The target was a DUF1905 domain-containing protein from Actinomycetes, possibly a single domain of it. Its site combined a surface of β-strands with neighboring loops bearing aromatic and charged side chains.

Target sequence: MSERPTYEFDAPLWRWDARKADSWVFASLPTDVADDVLEVAGGVTRGFGSVRVEVTLGGSVWRTSVFPDDEARTFVLPLKKAVRRAESVDVGDTVRLRLELVDVDLGG

Starting binder, a nanobody (VHH): QLQLVESGGGLVQAGGSMRLSCAASRNASEYVMGWHRQAPGKQRELVAKIFVPSTYYADSVKGRFTISRDNTKNTVYLQMNSLKVEDTAVYYCAALYLLPFEFYWGQGTQVTVSS

Predicted complex (target, then binder):
């Protein structure tokens, strides 16, 4: 049976460039989650070390990638405006995220 | 669609220096920018990236290579010093836009380091 690594965590939303209202909004993975993601997905990373994920936030489910933030020693997840509007969340809120690694199969 | 054009490659002796340039067709500041390389018979590997304020370098090039960005020219540079024969590869400029998540690749420029 196929089994993808899955993580649930709370993360505050933050803006990449606080001076620009239209800049990217991110959630950072907790460092223990990021360490595990790197360990299990290091052989299947894409350009720039990115890892493909399926994300659940409230009623929204979508696929995207997490991207390494080397200074913070973690991965960051971009949250597009359409999802933030659908879930009524924004910068400064803490959200509950579920991440599933789509290119890794632990059972296989 | 973002266009990336590399320049600056060529032949250099070991111990020498070379600067690669990557001109982007628009707004380079909105992208994660970087360089990958592919040596003959090997997989493409990330060499350096810049996502302001952060930079990253592969262990094999730390202390020898420097990535920098000139947003007024929409151009990213890779300064390569103390070059080694094992640095011989095709170097690809790459850009990543996060929203939507899209990769853009240049055509590659050959760097050949002779002993």
């Amino acid at each position: 049976m196929s089994e993808r690594p899955t993580y649930e965590f709370d993360a505050p939303l933050w803006r990449w460039d606080a001076r620009k209202a239209d800049s990217w909004v991110f959630a950072s993975l907790p460092t223990d989650v990021a360490d595990d993601v790197l360990e299990v997905a290091g052989g299947v990373t894409r350009g720039f070390g990115s890892v493909r994920v399926e994300v659940t936030l409230g009623g929204s489910v979508w696929r995207t990638s997490v991207f390494p933030d080397d200074e913070a020693r973690t991965f960051v997840l971009p949250l597009k405006k359409a999802v933030r509007r659908a879930e009524s969340v924004d910068v400064g809120d803490t959200v509950r995220l579920r991440l599933e690694l789509v290119d890794v199969d632990l059972g296989g | 669609q973002l266009q990336l054009v590399e320049s600056g490659g060529g032949l250099v002796q070991a111990g020498g220096s070379m600067r690669l340039s990557c001109a982007a067709s628009r707004n380079a500041s909105e992208y994660v920018m970087g360089w990958h390389r592919q040596a003959p018979g090997k997989q493409r590997e990330l060499v350096a990236k810049i996502f302001v304020p952060s930079t990253y370098y592969a262990d094999s090039v730390k202390g020898r290579f420097t990535i920098s960005r000139d947003n007024t020219k929409n151009t990213v540079y890779l300064q390569m010093n103390s070059l080694k024969v094992e640095d011989t590869a095709v170097y690809y400029c790459a850009a990543l836009y996060l929203l939507p998540f899209e990769f853009y690749w240049g055509q590659g420029t050959q760097v050949t380091v002779s002993s």

All structures and outcomes here were predicted computationally, and none was tested experimentally. Numbering is sequential along each chain and follows no antibody scheme.

In the starting model, target Phe48 lay among binder side chains from the framework and all three complementarity-determining regions (CDRs). Target Trp16, Trp24, Phe26 and Phe67 extended the aromatic surface. Each design was made from the best one so far, called the parent sequence.

## Design 1

Ala94Ile/Phe103Trp enlarged two CDR3 residues that packed against target Phe48; Phe103 also touched target Gly47. The predicted interface was far worse than that of the parent sequence, which was kept. The binder could not be placed reliably, so crowding around target Phe48 was only a possible explanation.

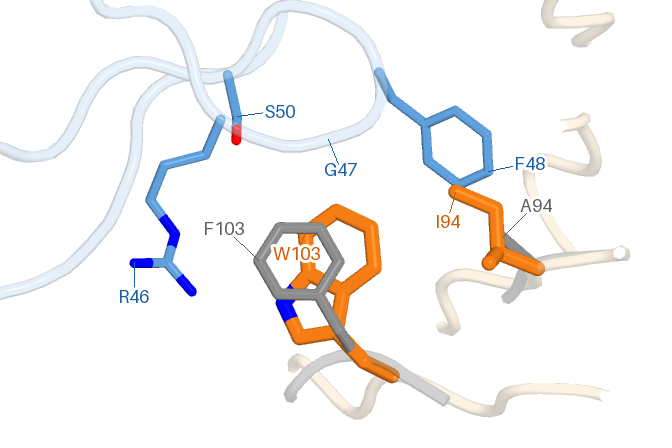
Phe103Trp and Ala94Ile near target Gly47 and Phe48, with old side chains in gray, new ones in orange and target residues in blue. These views use one predicted model apiece and draw its polar contacts as dashes; a bond that most other predictions lack is treated as absent in the text.

## Design 2

Ala94Met/Phe101Thr/Phe103Trp changed the same two positions and replaced a CDR3 ring resting on target Ser50 and Ser65. The computed effect on binding was strongly unfavorable. No dependable arrangement emerged, and the cost of added bulk could not be separated from that of the lost ring.

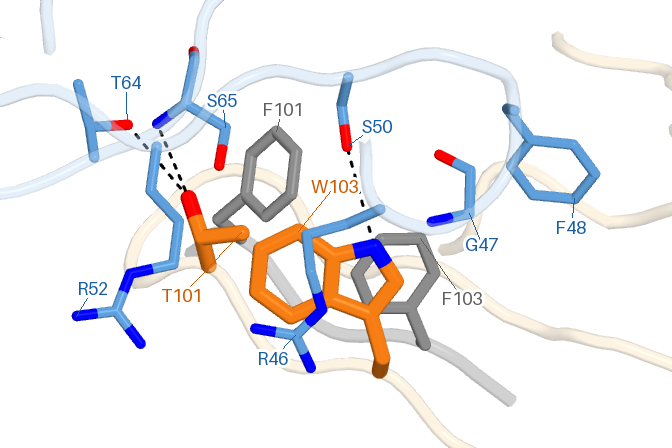
Phe103Trp and Phe101Thr near target Phe48, Ser50 and Ser65.

## Design 3

Gly34Val/Leu96Met altered a CDR1 glycine that grazed target Phe48 and a CDR3 leucine lying against target Phe48 and Phe67. The variant's predicted grip was far looser than before, and its placement was uncertain. Valine may have lacked room, or flexible methionine may have fitted the rings less well.

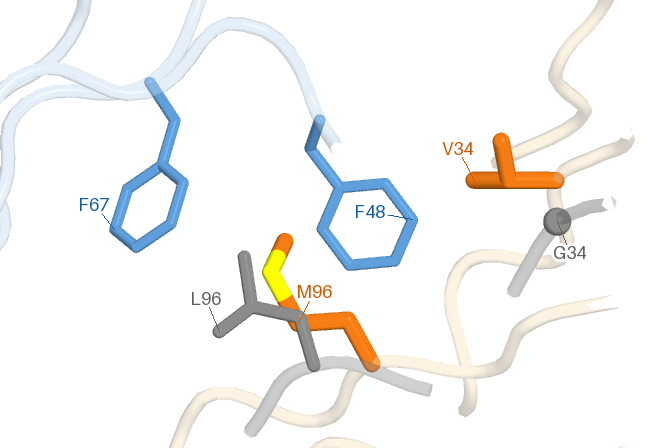
Leu96Met and Gly34Val beside target Phe48 and Phe67.

## Design 4

Glu30Val/Ala94Met removed a CDR1 charge at the fringe of target Trp24 and lengthened the side chain facing target Phe48. The modelled interface was much poorer than the parent's, with no trustworthy contacts. Every enlargement of binder Ala94 had now accompanied a large loss, suggesting limited space there.

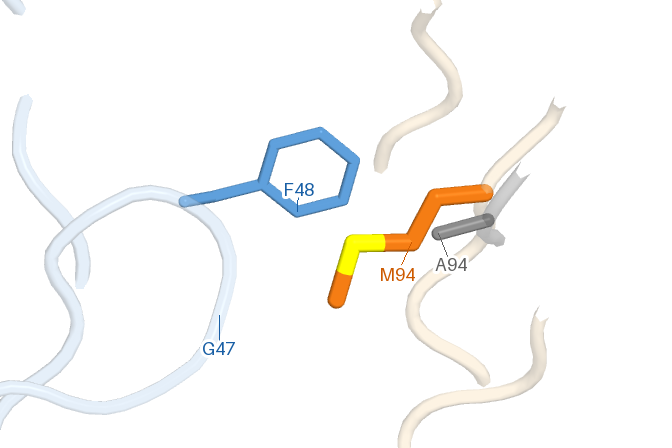
Ala94Met beside target Gly47 and Phe48.

## Design 5

Val32Tyr/Phe51Leu enlarged a CDR1 contact with target Phe48 and Phe67 and removed a CDR2 ring touching target Trp16, Trp24, Phe26 and Phe67. The pair was predicted to be highly unfavorable for binding. The complex was poorly defined; tyrosine may have been too bulky, or leucine too small to span the aromatic cluster.

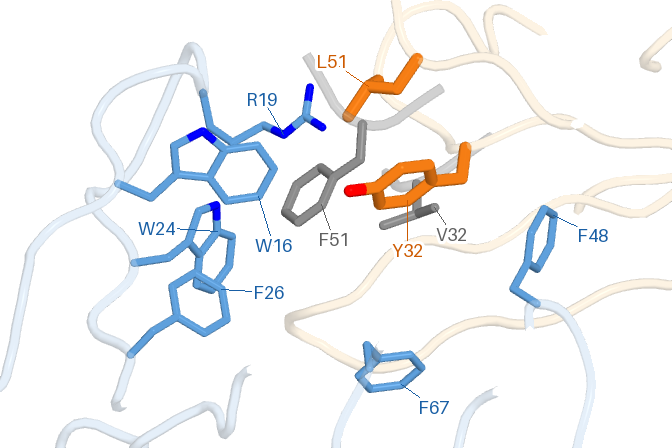
Phe51Leu and Val32Tyr among target Trp16, Trp24, Phe26, Phe48 and Phe67.

## Design 6

Phe51Leu/Leu96Gly/Leu99Tyr repeated the ring removal, deleted a side chain contacting target Phe48 and Phe67, and replaced a CDR3 leucine lying on target Trp24, Pro78 and Lys80. The expected grip was looser than before. Lost hydrophobic packing was a plausible cause, although no reliable geometry was available to support it.

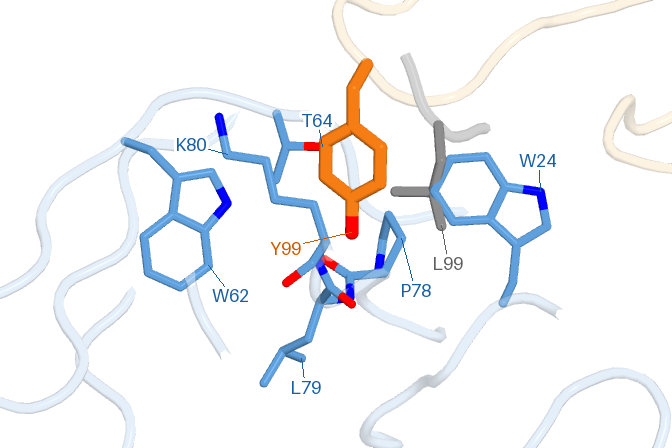
Leu99Tyr near target Trp24, Pro78 and Lys80.

## Design 7

Pro53Arg/Ala94Ser/Tyr97His placed more polar side chains at positions touching target Trp16, Phe48 and Trp24, respectively. The predicted interface was worse than the parent's, so the starting sequence still stood. The binder's position was unresolved, but burying polar groups against aromatic rings could have carried a desolvation cost.

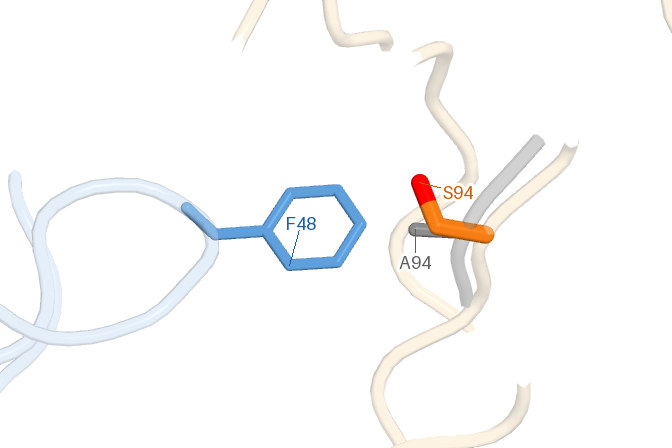
Ala94Ser beside target Phe48.

## Design 8

Glu30Asp/Leu99Glu shortened the acid that skimmed target Trp24 and put a charge in place of the leucine on target Trp24, Pro78 and Lys80. The computed effect on binding was strongly favorable, and this design became the parent sequence.

Binder Glu99 still packed against target Trp24 and Lys80 and formed a salt bridge with the lysine, while binder Asp30 had no persistent contact. Binder Phe51 gained a backbone hydrogen bond to target Trp16 but lost contact with target Phe67. Charge pairing probably helped, although neither substitution was tested alone.

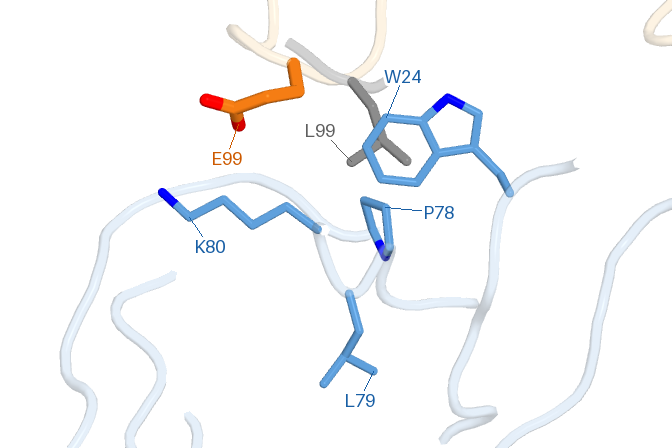
Leu99Glu near target Trp24, Pro78 and Lys80.

## Design 9

Pro100Thr/Phe103Asp replaced a CDR3 proline that lacked stable target contacts and the ring now covering target Arg46, Gly47 and Phe48. The modelled grip was far looser than before, and the parent was retained.

Neither new residue engaged the target consistently, and binder His36 lost its hydrogen bond to the backbone of target Phe48. The ring's packing had apparently been given up without adequate compensation.

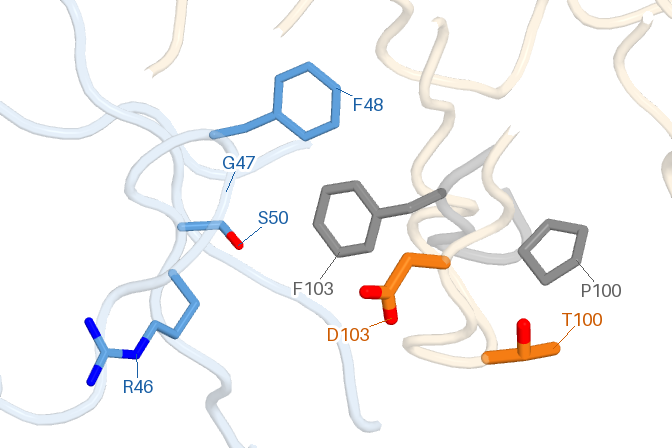
Phe103Asp and Pro100Thr, shown with target Arg46, Gly47 and Phe48.

## Design 10

Pro100Thr/Phe101Gly/Phe103Asp combined the same pair with removal of the ring on target Ser50, Ser65 and Phe67. The predicted interface was better than the parent's, and all three substitutions were carried forward.

Binder Gly101 made a backbone hydrogen bond to target Ser65, while Thr100 only brushed target Arg63 and Thr64. Binder Asp103 now formed a salt bridge with target Arg46 and a hydrogen bond to the backbone of target Gly47. Elsewhere, binder Asp30 gained a hydrogen bond to target Trp24, and binder Glu99 lost its salt bridge.

Only Phe101Gly distinguished this design from Design 9, so it accounted for the reversal in this background. Small, flexible glycine may have let CDR3 approach the target strand and bring the aspartate within reach of the arginine.

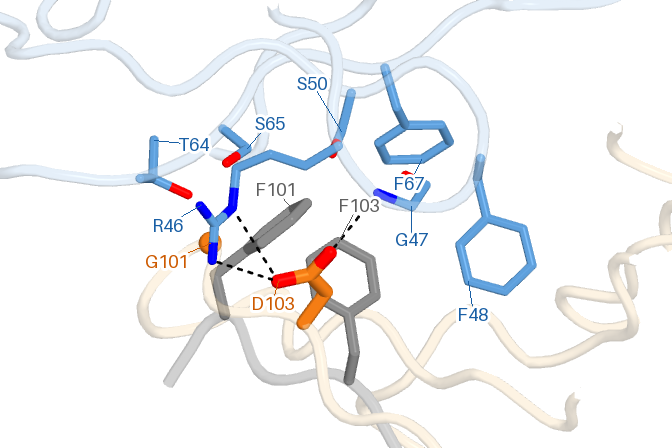
Phe103Asp and Phe101Gly near target Arg46, Gly47, Ser65 and Phe67.

## Design 11

Phe51Val/Leu96Val/Leu98Met changed three hydrophobic binder residues. Phe51 had touched target Trp16, Trp24 and Phe26; Leu96, target Phe48, Ser50 and Phe67; and Leu98, target Trp24 and Phe67. The predicted effect on binding was strongly unfavorable.

Binder Val51 made no lasting contact, Val96 traded target Ser50 for Gly47, and Met98 traded target Phe67 for Pro78. Valine at position 51 was probably too short to reach the aromatic cluster.

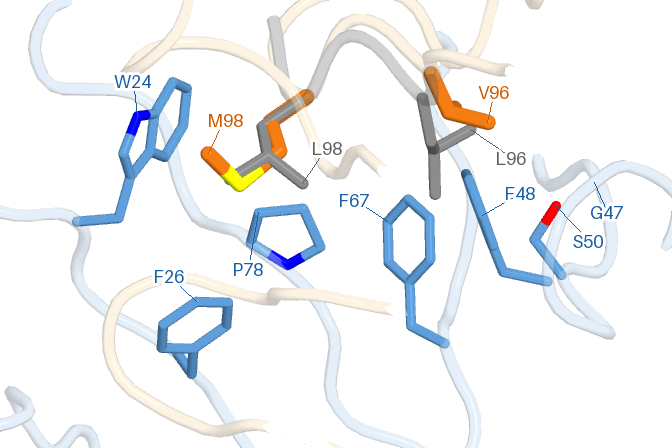
Leu98Met and Leu96Val near target Trp24, Phe48, Phe67 and Pro78.

## Design 12

Asp30Asn/Ser54Asn/Leu96Ile modified the hydrogen-bond partner of target Trp24, a CDR2 serine on target Trp16, and the leucine on target Phe48, Ser50 and Phe67. The computed grip was much looser than the parent's.

Binder Asn30 preserved the hydrogen bond, but Asn54 left target Trp16, and Ile96 exchanged target Ser50 for Gly47. The salt bridge from binder Lys49 to target Asp70 also disappeared, suggesting that even these modest changes shifted CDR2.

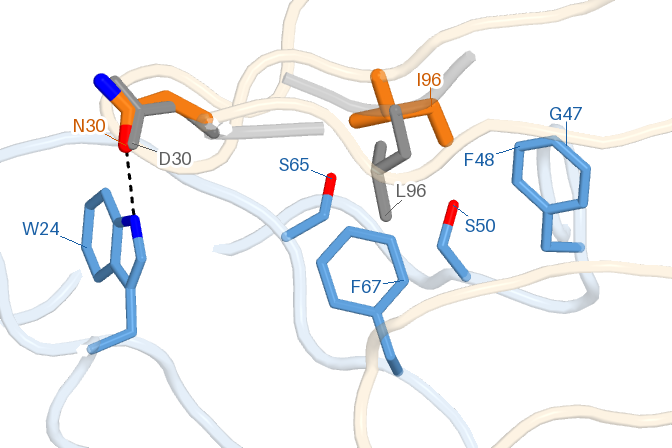
Leu96Ile and Asp30Asn near target Trp24, Phe48, Ser50 and Phe67.

## Design 13

Ser54Met/Thr100His/Asp103Trp enlarged the serine on target Trp16, the threonine near target Arg63 and Thr64, and the aspartate paired with target Arg46. The modelled interface was far worse than the parent's, with no well-defined binding mode. Tryptophan cannot form the aspartate's salt bridge, which may have contributed.

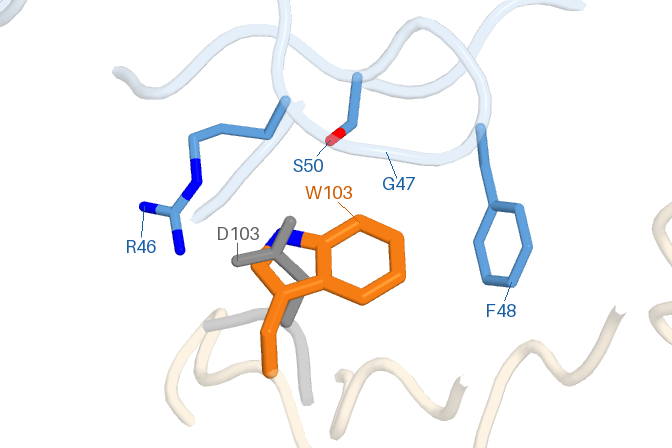
Asp103Trp near target Arg46, Gly47 and Phe48.

## Design 14

Asp30Glu/Leu96Val/Glu99Asp lengthened the acid on target Trp24 and shortened both the leucine on target Phe48, Ser50 and Phe67 and the acid on target Lys80. The expected effect on binding was highly unfavorable.

Binder Asp99 formed a salt bridge with target Lys80, but Glu30 lost target Trp24, Val96 lost target Ser50, and binder Lys49 no longer paired with target Asp70. One new charge pair apparently could not offset a poorer fit elsewhere.

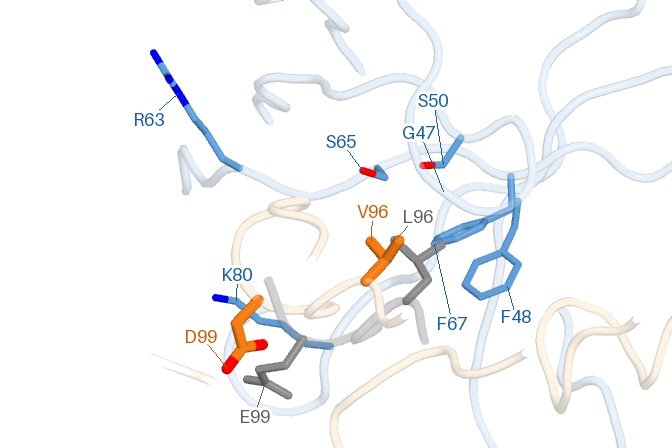
Leu96Val and Glu99Asp near target Phe48, Ser50, Phe67 and Lys80.

## Design 15

Val32Leu/Met33Leu/Gly101Ser altered the valine on target Phe48 and Phe67, its CDR1 neighbor in marginal contact with target Phe48, and the glycine bonded to target Ser65. The variant's predicted grip was far looser than before.

Both leucines kept the earlier contacts, and binder Ser101 hydrogen-bonded to target Ser65, so local contacts explained little. Binder His36 and Phe51 lost their hydrogen bonds to the target, perhaps because added bulk displaced the binder.

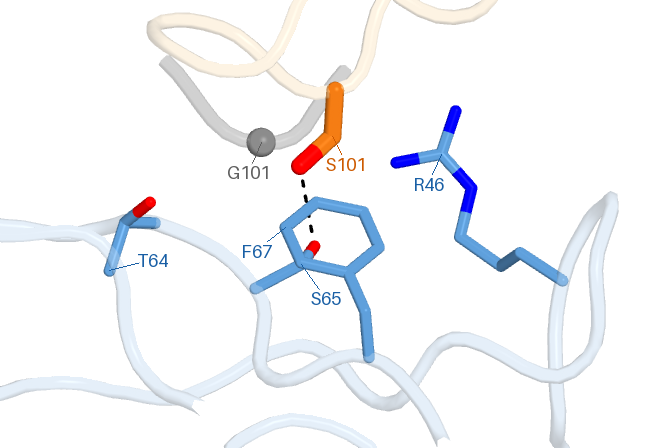
Gly101Ser near target Thr64, Ser65 and Phe67.

## Design 16

Phe51Met/Pro53Tyr/Ser54Tyr changed the CDR2 ring on target Trp16, Trp24 and Phe26, the proline on target Asp17, and the serine on target Trp16. The computed interface was worse than that of the parent sequence.

Binder Tyr53 hydrogen-bonded to target Lys20, and Tyr54 lay against target Trp16. Binder Met51 touched target Trp16, Phe26 and Phe67 but lacked the target Trp24 contact and the backbone hydrogen bond, suggesting that it only partly replaced the ring.

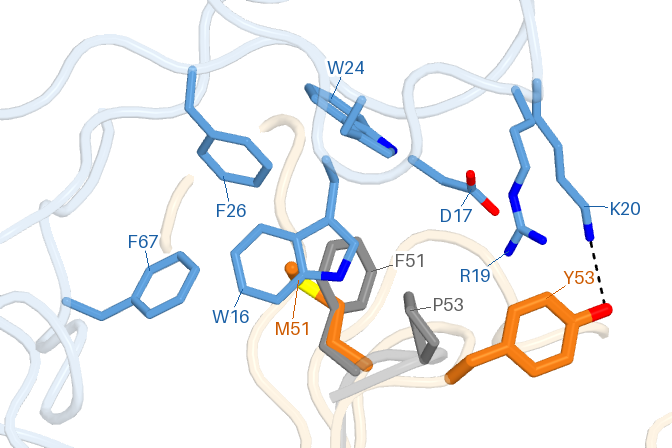
Phe51Met and Pro53Tyr near target Trp16, Asp17, Lys20, Trp24 and Phe26.

## Design 17

Glu99Pro/Thr100Asp/Gly101Phe rewrote the CDR3 segment that rested on target Lys80, grazed target Arg63 and Thr64, and bonded to target Ser65. The predicted effect on binding was strongly unfavorable.

Binder Pro99 touched target Trp24, Asp100 found no stable partner, and Phe101 lay against target Arg52, Arg63 and Thr64 without the bond to Ser65. A stiffer, bulkier loop probably fitted the strand less well.

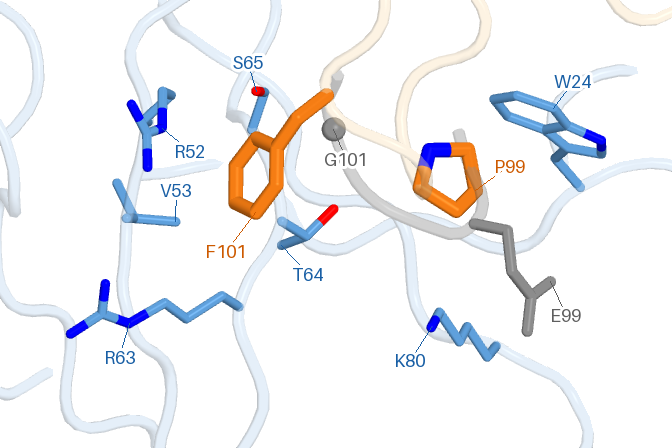
Gly101Phe and Glu99Pro near target Trp24, Arg52, Arg63, Ser65 and Lys80.

## Final sequence and target preferences

Design 10 was the best overall, with predicted binding far better than at the start. It carried Glu30Asp/Leu99Glu/Pro100Thr/Phe101Gly/Phe103Asp.

Final sequence: QLQLVESGGGLVQAGGSMRLSCAASRNASDYVMGWHRQAPGKQRELVAKIFVPSTYYADSVKGRFTISRDNTKNTVYLQMNSLKVEDTAVYYCAALYLETGEDYWGQGTQVTVSS

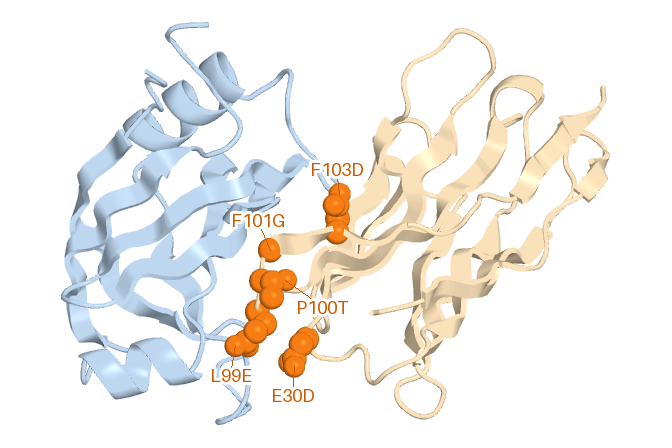
The final complex, with the target in pale blue, the binder in pale orange and side chains that differ from the start as orange spheres.

The predictions favored preserving the hydrophobic center. Binder Val32, His36, Leu46, Lys49, Ala94 and Leu96 surrounded target Phe48, while binder Phe51 and Leu98 covered the neighboring aromatic surface. The preferred side chains appeared to be small at 32, 34 and 94, aromatic at 51, and leucine rather than a β-branched residue at 96, although all were changed only in combination.

Around that center, the predictions favored complementary polar groups: binder Asp30 at target Trp24, Lys49 at target Asp70, Glu99 beside target Lys80, and Asp103 at target Arg46. The last pairing appeared only once binder position 101 was glycine, with its backbone against target Ser65. They argued against adding bulk around target Phe48, removing the ring at binder position 51, placing tryptophan at 103, or introducing Asp103 while position 101 remained bulky.